Nanobody mutants against a STAS/SEC14 domain-containing protein

Target sequence, from a Streptosporangiales STAS/SEC14 domain-containing protein: MGNVVDLGRWPLVTASQNGRLTVEEANRLNSGMLEVLARARAENRRFAVVVDQRERQAPEKGALEIIHTFWSEREAEIADWCVGYVSVVATPSLADLVENPGPGGLTVLGTVDYDAAVLWAADRLAVTEPA

Starting binder, a 122-residue nanobody (VHH): EVQLVESGGGLVQPGGSLTLSCAASGFDISTFALAWYRQAPGKKRELVAGINDFGFTKYADSVKGRFTISRDNAKNSVYLQMNSLRAEDTAVYYCAAILSVRSEDDEPEDYWGQGTLVTVSS

Predicted starting complex, target first:
């Protein structure tokens, strides 16, 4: 499965959107983000996201609209709890189009380098956490 | 035939507004990131605004708060709403589509329009 949200490195959230994105997988990604937000609220802990999109294929019709609708409904809350959102993309041209601010004022970065994305996200967590 | 066709350019006074439209034909924009670039006389082409296929946007610092990019995949189109226009916004505006998924064959990674002139002058 190439479309997942993984909380195993909390508060660093790792996700992937690779291969074909189906409607079912889009709904599962949204449910994963709801779980992330619920955990953030329960622990009063902000998080960062790294999403790997380097191997995306053409999505199933309707799948992207499901993602867009979710974000449009929750963008302010996501921006309140997420200190940085990194999209790891296949090409520099795509990376150059991922920039601040994202939905709701979210701090966003685009890069082709997964390891750099993880470092950036970790730095965002360190800089923005209360002492 | 693959085309991106810009429209909506013209002459406008400082402080005015314009909406640029870009219609794609011959391909589906849904798997492309979309962008507006501009080029003023004697200057290099610069990114004005971009929107990826998930809806995330990017703006040049000089246009933040004044310009809004949007996409309508059902109409196969991308738009640039330009408010509070200034003389320095005078340029030819180009629409571009950049493939955001893996290419399936020899499909081009990007497409460009011919441009539409925006002139901001008293």
């Amino acid at each position: 499965m190439g479309n997942v949200v993984d909380l195993g490195r909390w508060p660093l959230v790792t996700a992937s959107q690779n291969g074909r994105l189906t409607v079912e997988e889009a709904n599962r990604l949204n449910s994963g983000m709801l779980e992330v937000l619920a955990r953030a609220r329960a622990e009063n802990r902000r998080f960062a996201v790294v999403v790997d999109q380097r191997e995306r294929q053409a999505p199933e019709k309707g799948a992207l609209e499901i993602i867009h609708t979710f974000w449009s409904e929750r963008e302010a809350e996501i921006a309140d709890w997420c200190v940085g959102y990194v999209s790891v993309v296949a090409t520099p041209s795509l990376a150059d189009l991922v920039e601040n601010p994202g939905p709701g004022g979210l701090t966003v970065l685009g890069t082709v380098d997964y390891d750099a994305a993880v470092l950036w996200a970790a730095d965002r967590l360190a800089v923005t956490e209360p002492a | 035939e693959v085309q991106l066709v810009e429209s909506g350019g013209g002459l406008v006074q400082p402080g005015g507004s314009l909406t640029l439209s870009c219609a794609a034909s011959g391909f589906d924009i849904s798997t492309f990131a979309l962008a507006w670039y501009r080029q003023a006389p004697g200057k290099k082409r610069e990114l004005v605004a971009g929107i990826n296929d998930f809806g995330f946007t990017k703006y040049a610092d000089s246009v933040k708060g004044r310009f809004t990019i949007s996409r309508d995949n059902a109409k196969n189109s991308v738009y640039l709403q330009m408010n509070s226009l200034r003389a320095e916004d005078t340029a030819v505006y180009y629409c571009a589509a950049i493939l955001s998924v893996r290419s399936e064959d020899d499909e081009p990674e990007d497409y460009w329009g011919q441009g539409t002139l925006v002139t901001v002058s008293s």

The site combined target loops around R56 and E99 with helical stretches carrying L64 to W71 and S93 to L97. In the starting model, the binder's CDR2 reached from target R56 and L64 across to P103, while CDR3 lay along target E55 to Q57 and against L94. Numbering is sequential along each chain and follows no antibody scheme.

All structures and binding effects were computed, and none was tested experimentally. Each mutant was made from and compared with the baseline, the best design up to that point.

The F54N swap in CDR2 pushed predicted binding sharply downward. The phenylalanine ring had rested against target Q17, R56, L64 and I67, whereas the mutant could not be placed reliably. A small polar amide was probably a poor substitute on this partly hydrophobic surface.

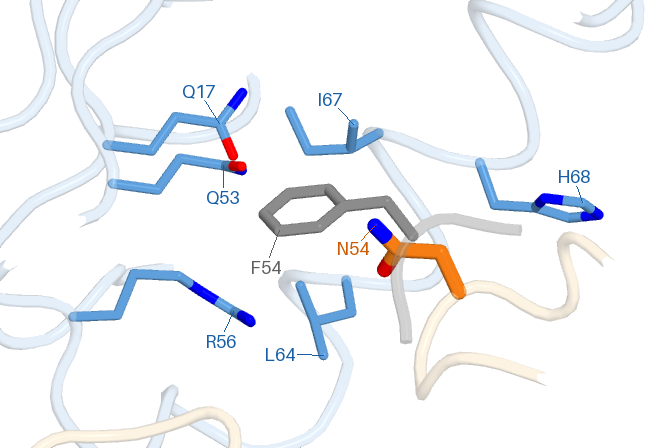
F54N near target Q17, R56, L64 and I67, with the old side chain in gray, the new one in orange and target residues in blue. Each close-up shows one of several predicted models, with close polar atoms joined by dashes; the discussion ignores those that don't recur across predictions.

Judged against the baseline, the A33L+L99N mutant's modeled hold on the target was far looser. Binder A33 in CDR1 had only grazed target L94 and L97, and binder L99 in CDR3 had grazed L94. No dependable complex emerged, so these faint contacts left the loss unexplained.

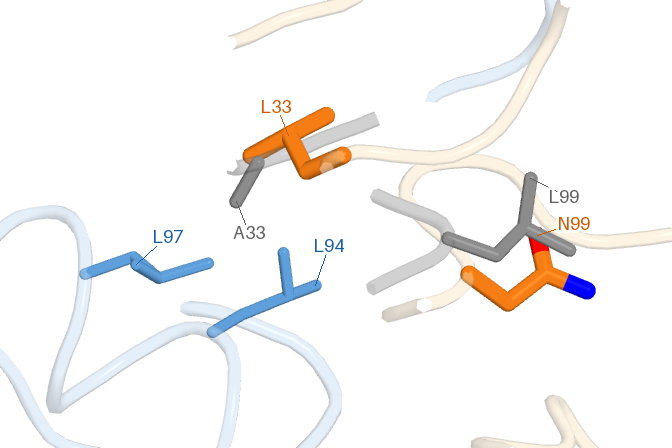
A33L+L99N beside target L94 and L97.

The binder was altered by D53E, and its predicted grip loosened. D53 in CDR2 had formed a salt bridge with target R56 and touched L64, but glutamate made no lasting contact. Binder F54 also lost target Q17, and binder F56 exchanged target W71 and P103 for H68. New CDR3 contacts with target S93 did not compensate. Since the charge was conserved, side-chain length appeared to matter.

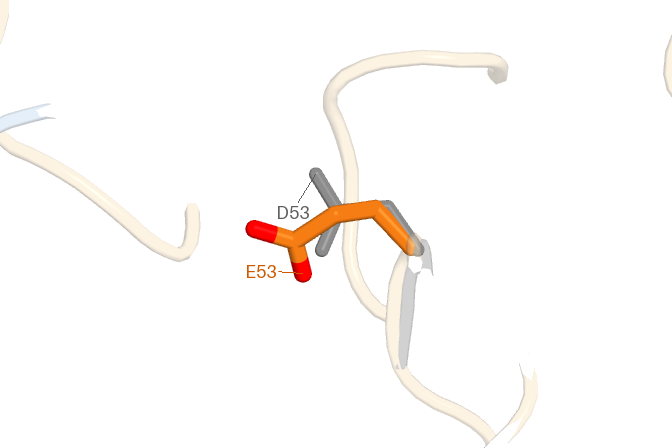
D53E, with the old binder laid onto the new pose and no target residue close enough to draw.

Within the binder, K58R+R102P greatly decreased the computed affinity. Binder K58 had hydrogen-bonded to the backbone of target D96 and lain against D96, L97 and E99. Binder R102 had made a salt bridge with target E55 and a backbone-to-backbone hydrogen bond with R56. Proline has neither a charge nor an amide hydrogen, which could have contributed, but the mutant's pose was uncertain and neither swap was tried alone.

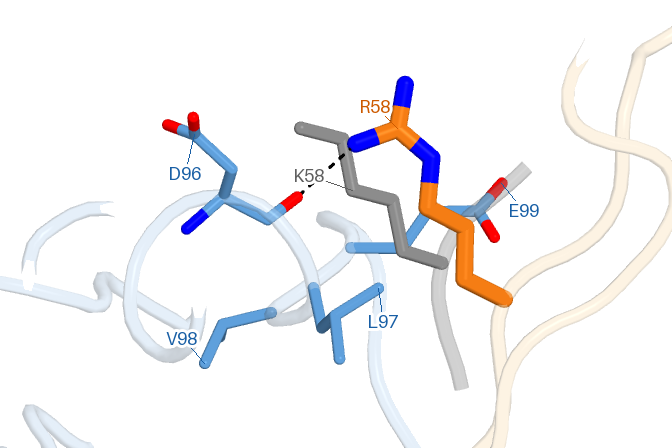
K58R with target D96, L97, V98 and E99.

The L99F+R102G mutant showed much weaker predicted binding. It enlarged a residue that had scarcely reached target L94 and removed the side chain that paired with target E55. With no trustworthy pose, the missing charge and a more flexible CDR3 remained only possible causes.

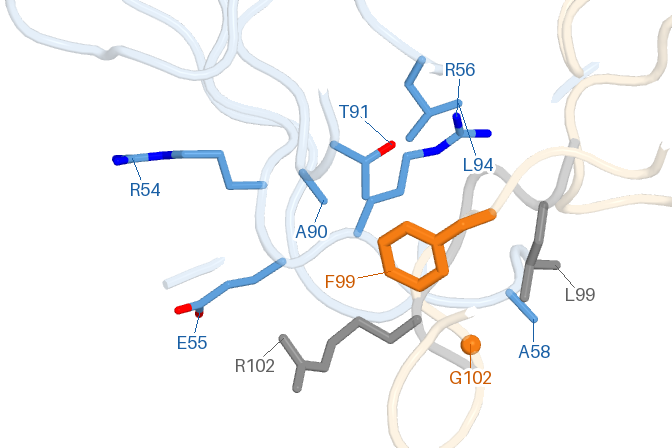
L99F+R102G near target E55, R56, T91 and L94.

D53Q+K58Y appeared to impair modeled binding severely. Both CDR2 swaps removed a charge, one that had paired with target R56 and one that had sat by the acidic target residues D96 and E99. Poorer charge complementarity was plausible, although the mutant found no convincing placement.

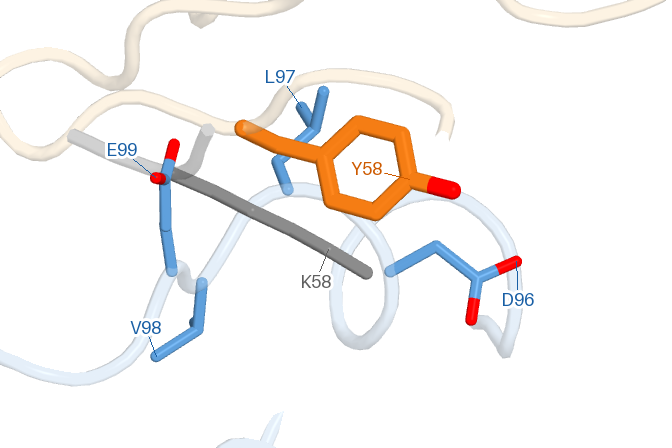
K58Y alongside target D96, L97 and E99.

S100W drove expected binding steeply downward. Serine in CDR3 had contacted target L94 while its backbone hydrogen-bonded to target R56. The new pose was unresolved, but a bulky indole may have prevented that close approach of the backbone.

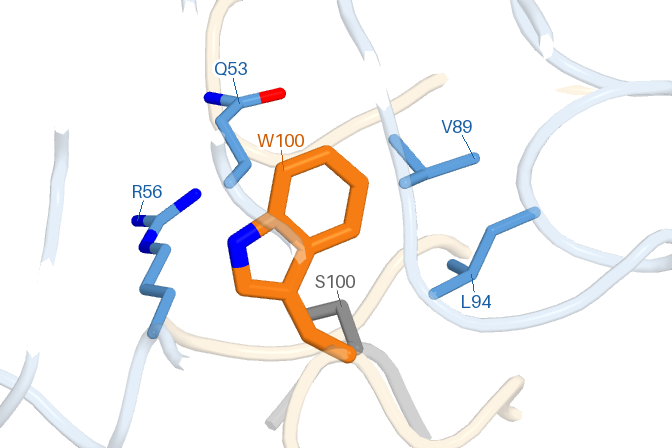
S100W among target Q53, R56, V89 and L94.

Relative to the baseline, the G55D mutant's predicted hold was looser. Glycine in CDR2 had just brushed target H68, and the aspartate version yielded no reliable geometry. The contacts therefore offered no clear explanation.

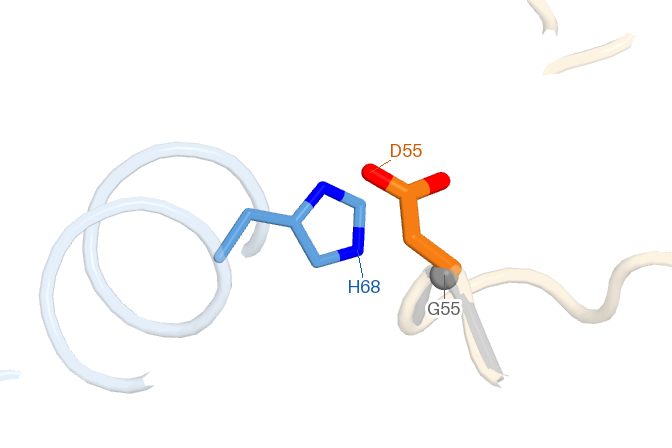
G55D near target H68, with the mutant laid onto the earlier design's pose.

With D53L+R102E, the binder's computed grip was greatly loosened, and its position on the target became uncertain. Leucine could not keep the salt bridge to target R56, and glutamate put a negative charge where arginine had paired with target E55. Either change could have been responsible.

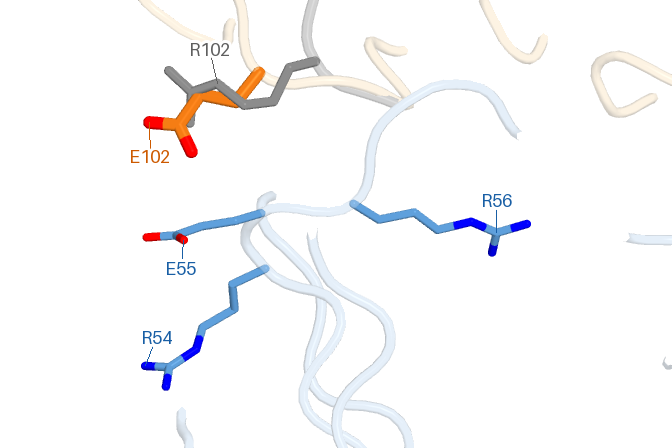
R102E beside target R54, E55 and R56.

The F54L+V101I change markedly decreased predicted affinity. Binder F54 had covered the patch from target Q17 to I67, and binder V101 had leaned on target R56 and Q57. Although both swaps preserved hydrophobicity, no well-defined complex resulted, suggesting that shape mattered at one or both positions.

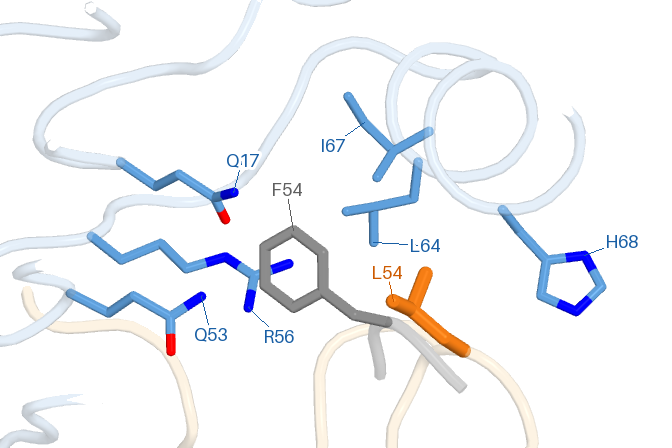
F54L with target Q17, R56, L64 and I67.

The G55L mutant showed improved predicted binding and became the baseline. Leucine settled against target H68, which glycine had hardly reached. Binder F56 gained target V98 but lost W71, and binder K58 gained a salt bridge with target D96. Binder L47 and D53 lost their respective contacts with target L97 and L64. Position 55 evidently had room for a side chain, so the earlier aspartate may have suffered from its charge more than its size.

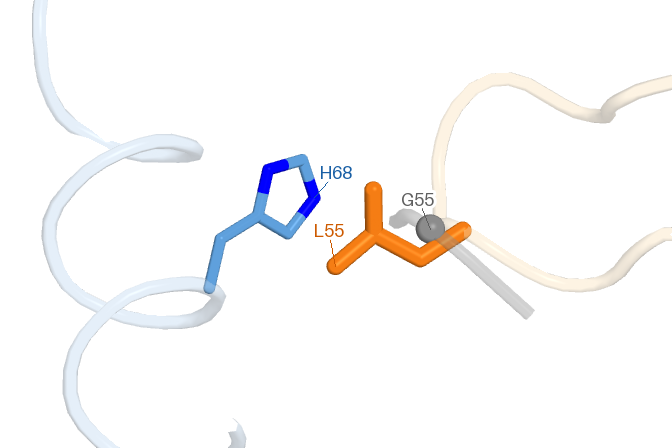
G55L next to target H68.

F56Y appeared to impair computed binding. Binder F56 had contacted target Y85, V98 and P103, and tyrosine retained only P103. The salt bridge from binder K58 to target D96 also disappeared, although contacts with target L64, L94 and L97 returned elsewhere. The added hydroxyl may have suited this largely nonpolar patch poorly.

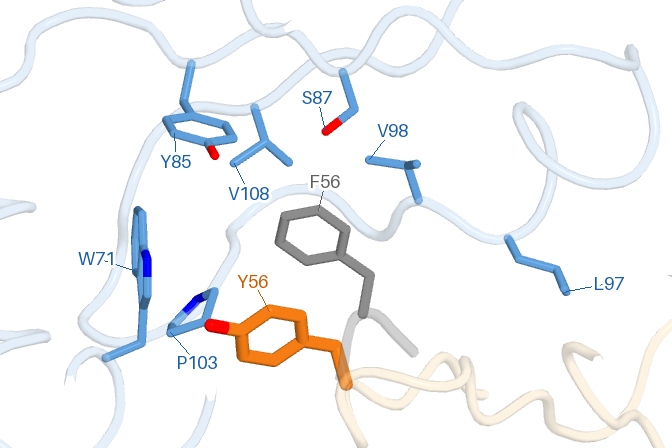
F56Y among target W71, Y85, V98 and P103.

The binder was altered by F56W+I98F, which tightened its modeled grip, and both swaps joined G55L in the baseline. Tryptophan kept target Y85 and P103, gave up V98, and reached W71 and V108. In CDR3, F98 met target S93, whereas I98 had lacked a stable partner in the preceding baseline. Binder L47 and D53 regained target L97 and L64, and binder V101 added target A58. The larger aromatics probably filled the interface better, but their contributions were not separated.

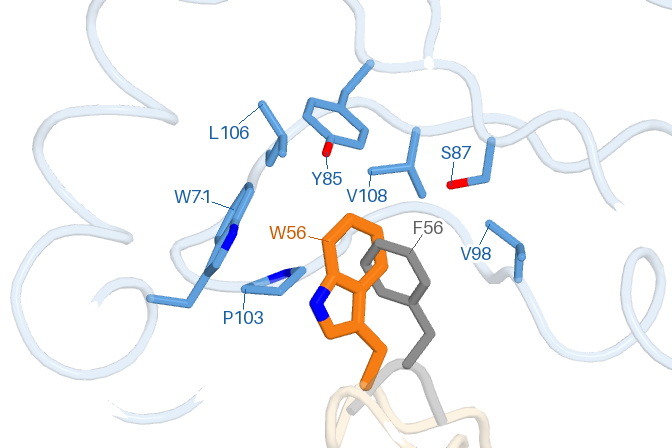
F56W with target W71, Y85, P103 and V108.

Within this binder, W56F+S103P decreased expected affinity. The smaller ring exchanged target W71 for V98, and contacts with target L64, I67 and L97 were lost elsewhere. Binder position 103 had no persistent contact as either serine or proline. The result was consistent with a preference for tryptophan at binder position 56, though proline might also have changed the shape of CDR3.

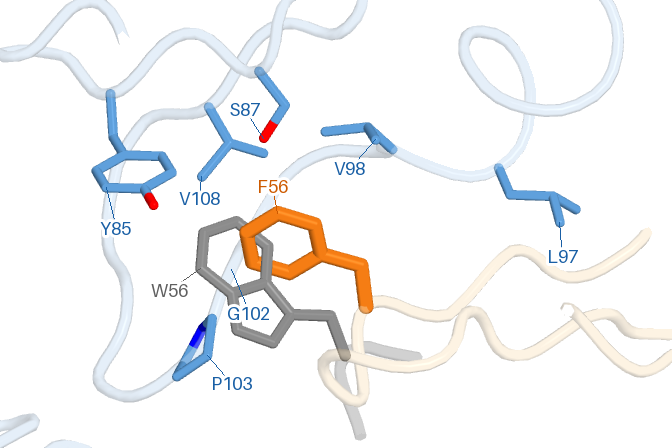
W56F near target Y85, V98, P103 and V108.

The S100D+E104W mutant showed greatly reduced predicted binding. Aspartate kept the backbone hydrogen bond to target R56, added a salt bridge to it and touched target L94. Binder position 104 engaged the target neither before nor after, and the only contact lost was between binder W56 and target V108. These contacts did not explain so large a decline, and an extra salt bridge was clearly no guarantee of a better design.

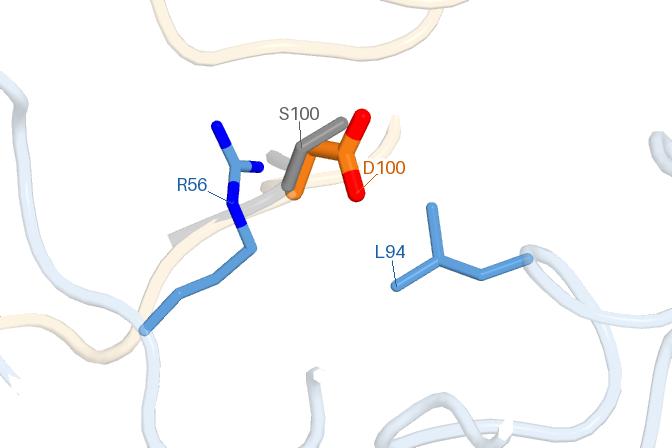
S100D beside target R56 and L94.

Judged against the baseline, the F54T+L55S mutant's computed hold was far looser. Threonine only skimmed target L64 and H68 in place of the ring's broad contact with Q17, R56, L64 and I67. Serine scarcely reached target H68, which also lost a hydrogen bond from the backbone of binder D53. Two small polar residues probably left this surface poorly covered.

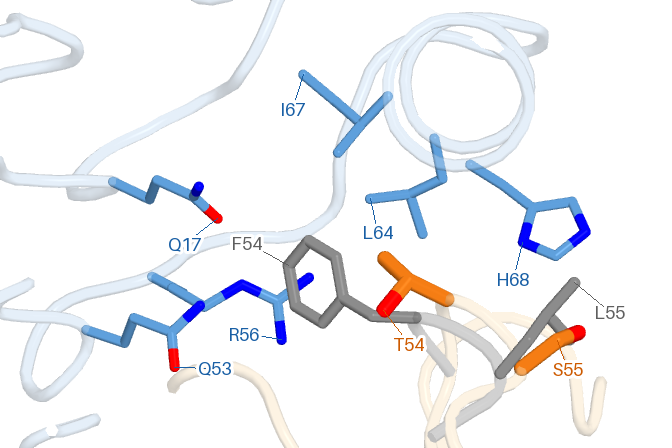
F54T+L55S with target Q17, R56, L64, I67 and H68.

With W56T+T57H, the binder's predicted grip loosened greatly. Threonine retained target P103 but lost W71, Y85 and V108. Histidine, at a position with no consistent contact before, merely grazed target E99, and the bond from binder D53 to target H68 was again absent. Loss of the large ring was the likeliest cause, although it was not isolated.

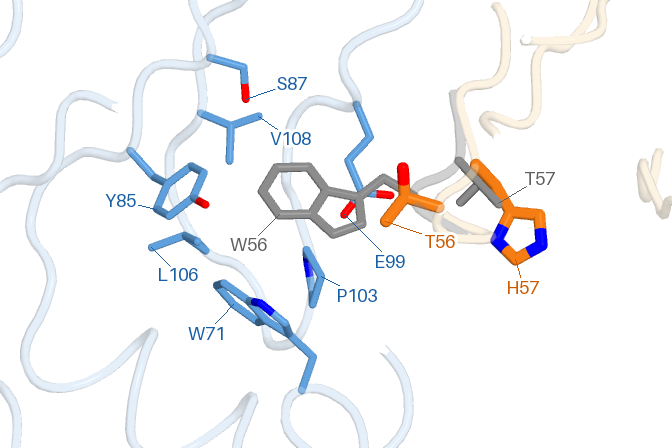
W56T+T57H near target W71, Y85, E99, P103 and V108.

F54Y+L55G appeared to improve modeled binding, and both swaps were kept. Tyrosine preserved the ring contacts with target Q17, R56, L64 and I67 and added hydrogen bonds to target Q17, Q53 and R56. The return to glycine gave up leucine's contact with target H68, and binder D53 lost its backbone bond to that histidine. Binder W56 gained target H68 while leaving Y85 and P103. Because leucine had earlier outperformed glycine, tyrosine was the more likely source of the gain, though glycine may have helped the loop accommodate it.

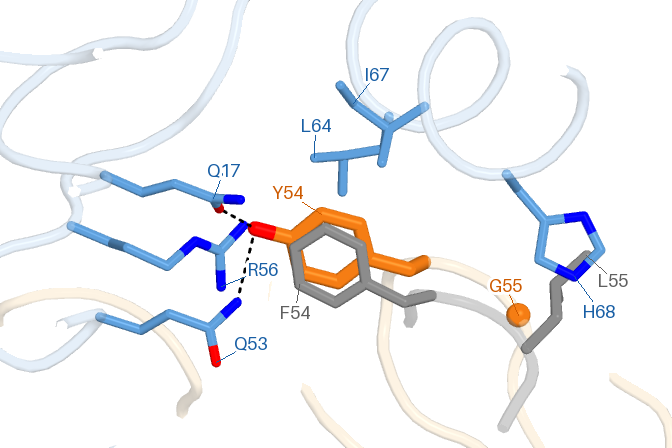
F54Y+L55G among target Q17, Q53, R56, L64, I67 and H68.

The best design overall differed from the start by F54Y+F56W+I98F. It was predicted to bind far better than the starting nanobody, and its interface was modeled with confidence.

Its sequence was: EVQLVESGGGLVQPGGSLTLSCAASGFDISTFALAWYRQAPGKKRELVAGINDYGWTKYADSVKGRFTISRDNAKNSVYLQMNSLRAEDTAVYYCAAFLSVRSEDDEPEDYWGQGTLVTVSS

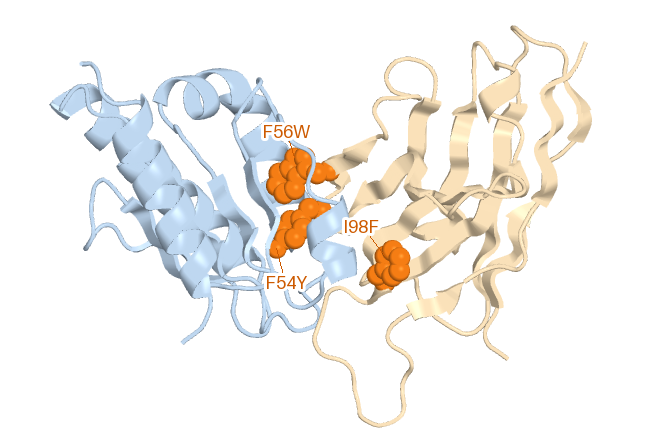
The whole final complex, with the target in pale blue, the binder in pale orange and the side chains of F54Y+F56W+I98F as orange spheres.

Taken together, the predictions favored an interface built around two aromatic residues in the binder's CDR2. Position 54 was best served by a ring covering target L64 and I67, with a tyrosine hydroxyl available for the polar surroundings of target Q17, Q53 and R56. Position 56 suited a large hydrophobic aromatic, in the best design a tryptophan against target H68 and W71. Around these, the favored binder kept complementary charges: the short acid D53 for target R56, K58 beside target D96 and E99, framework K64 for target E99, and R102 for target E55. CDR3 held target R56 through backbone hydrogen bonds from S100 and R102, with V101 against the same loop and F98 on target S93.

The predictions argued against asparagine at binder position 54, a longer acid at 53, tyrosine at 56 and tryptophan at 100. Position 55 accepted glycine or leucine but fared worse with aspartate. Other nonaromatic residues at 54 or 56, aspartate at 100 and replacements of K58 or R102 were also disfavored, although that evidence came only from paired swaps.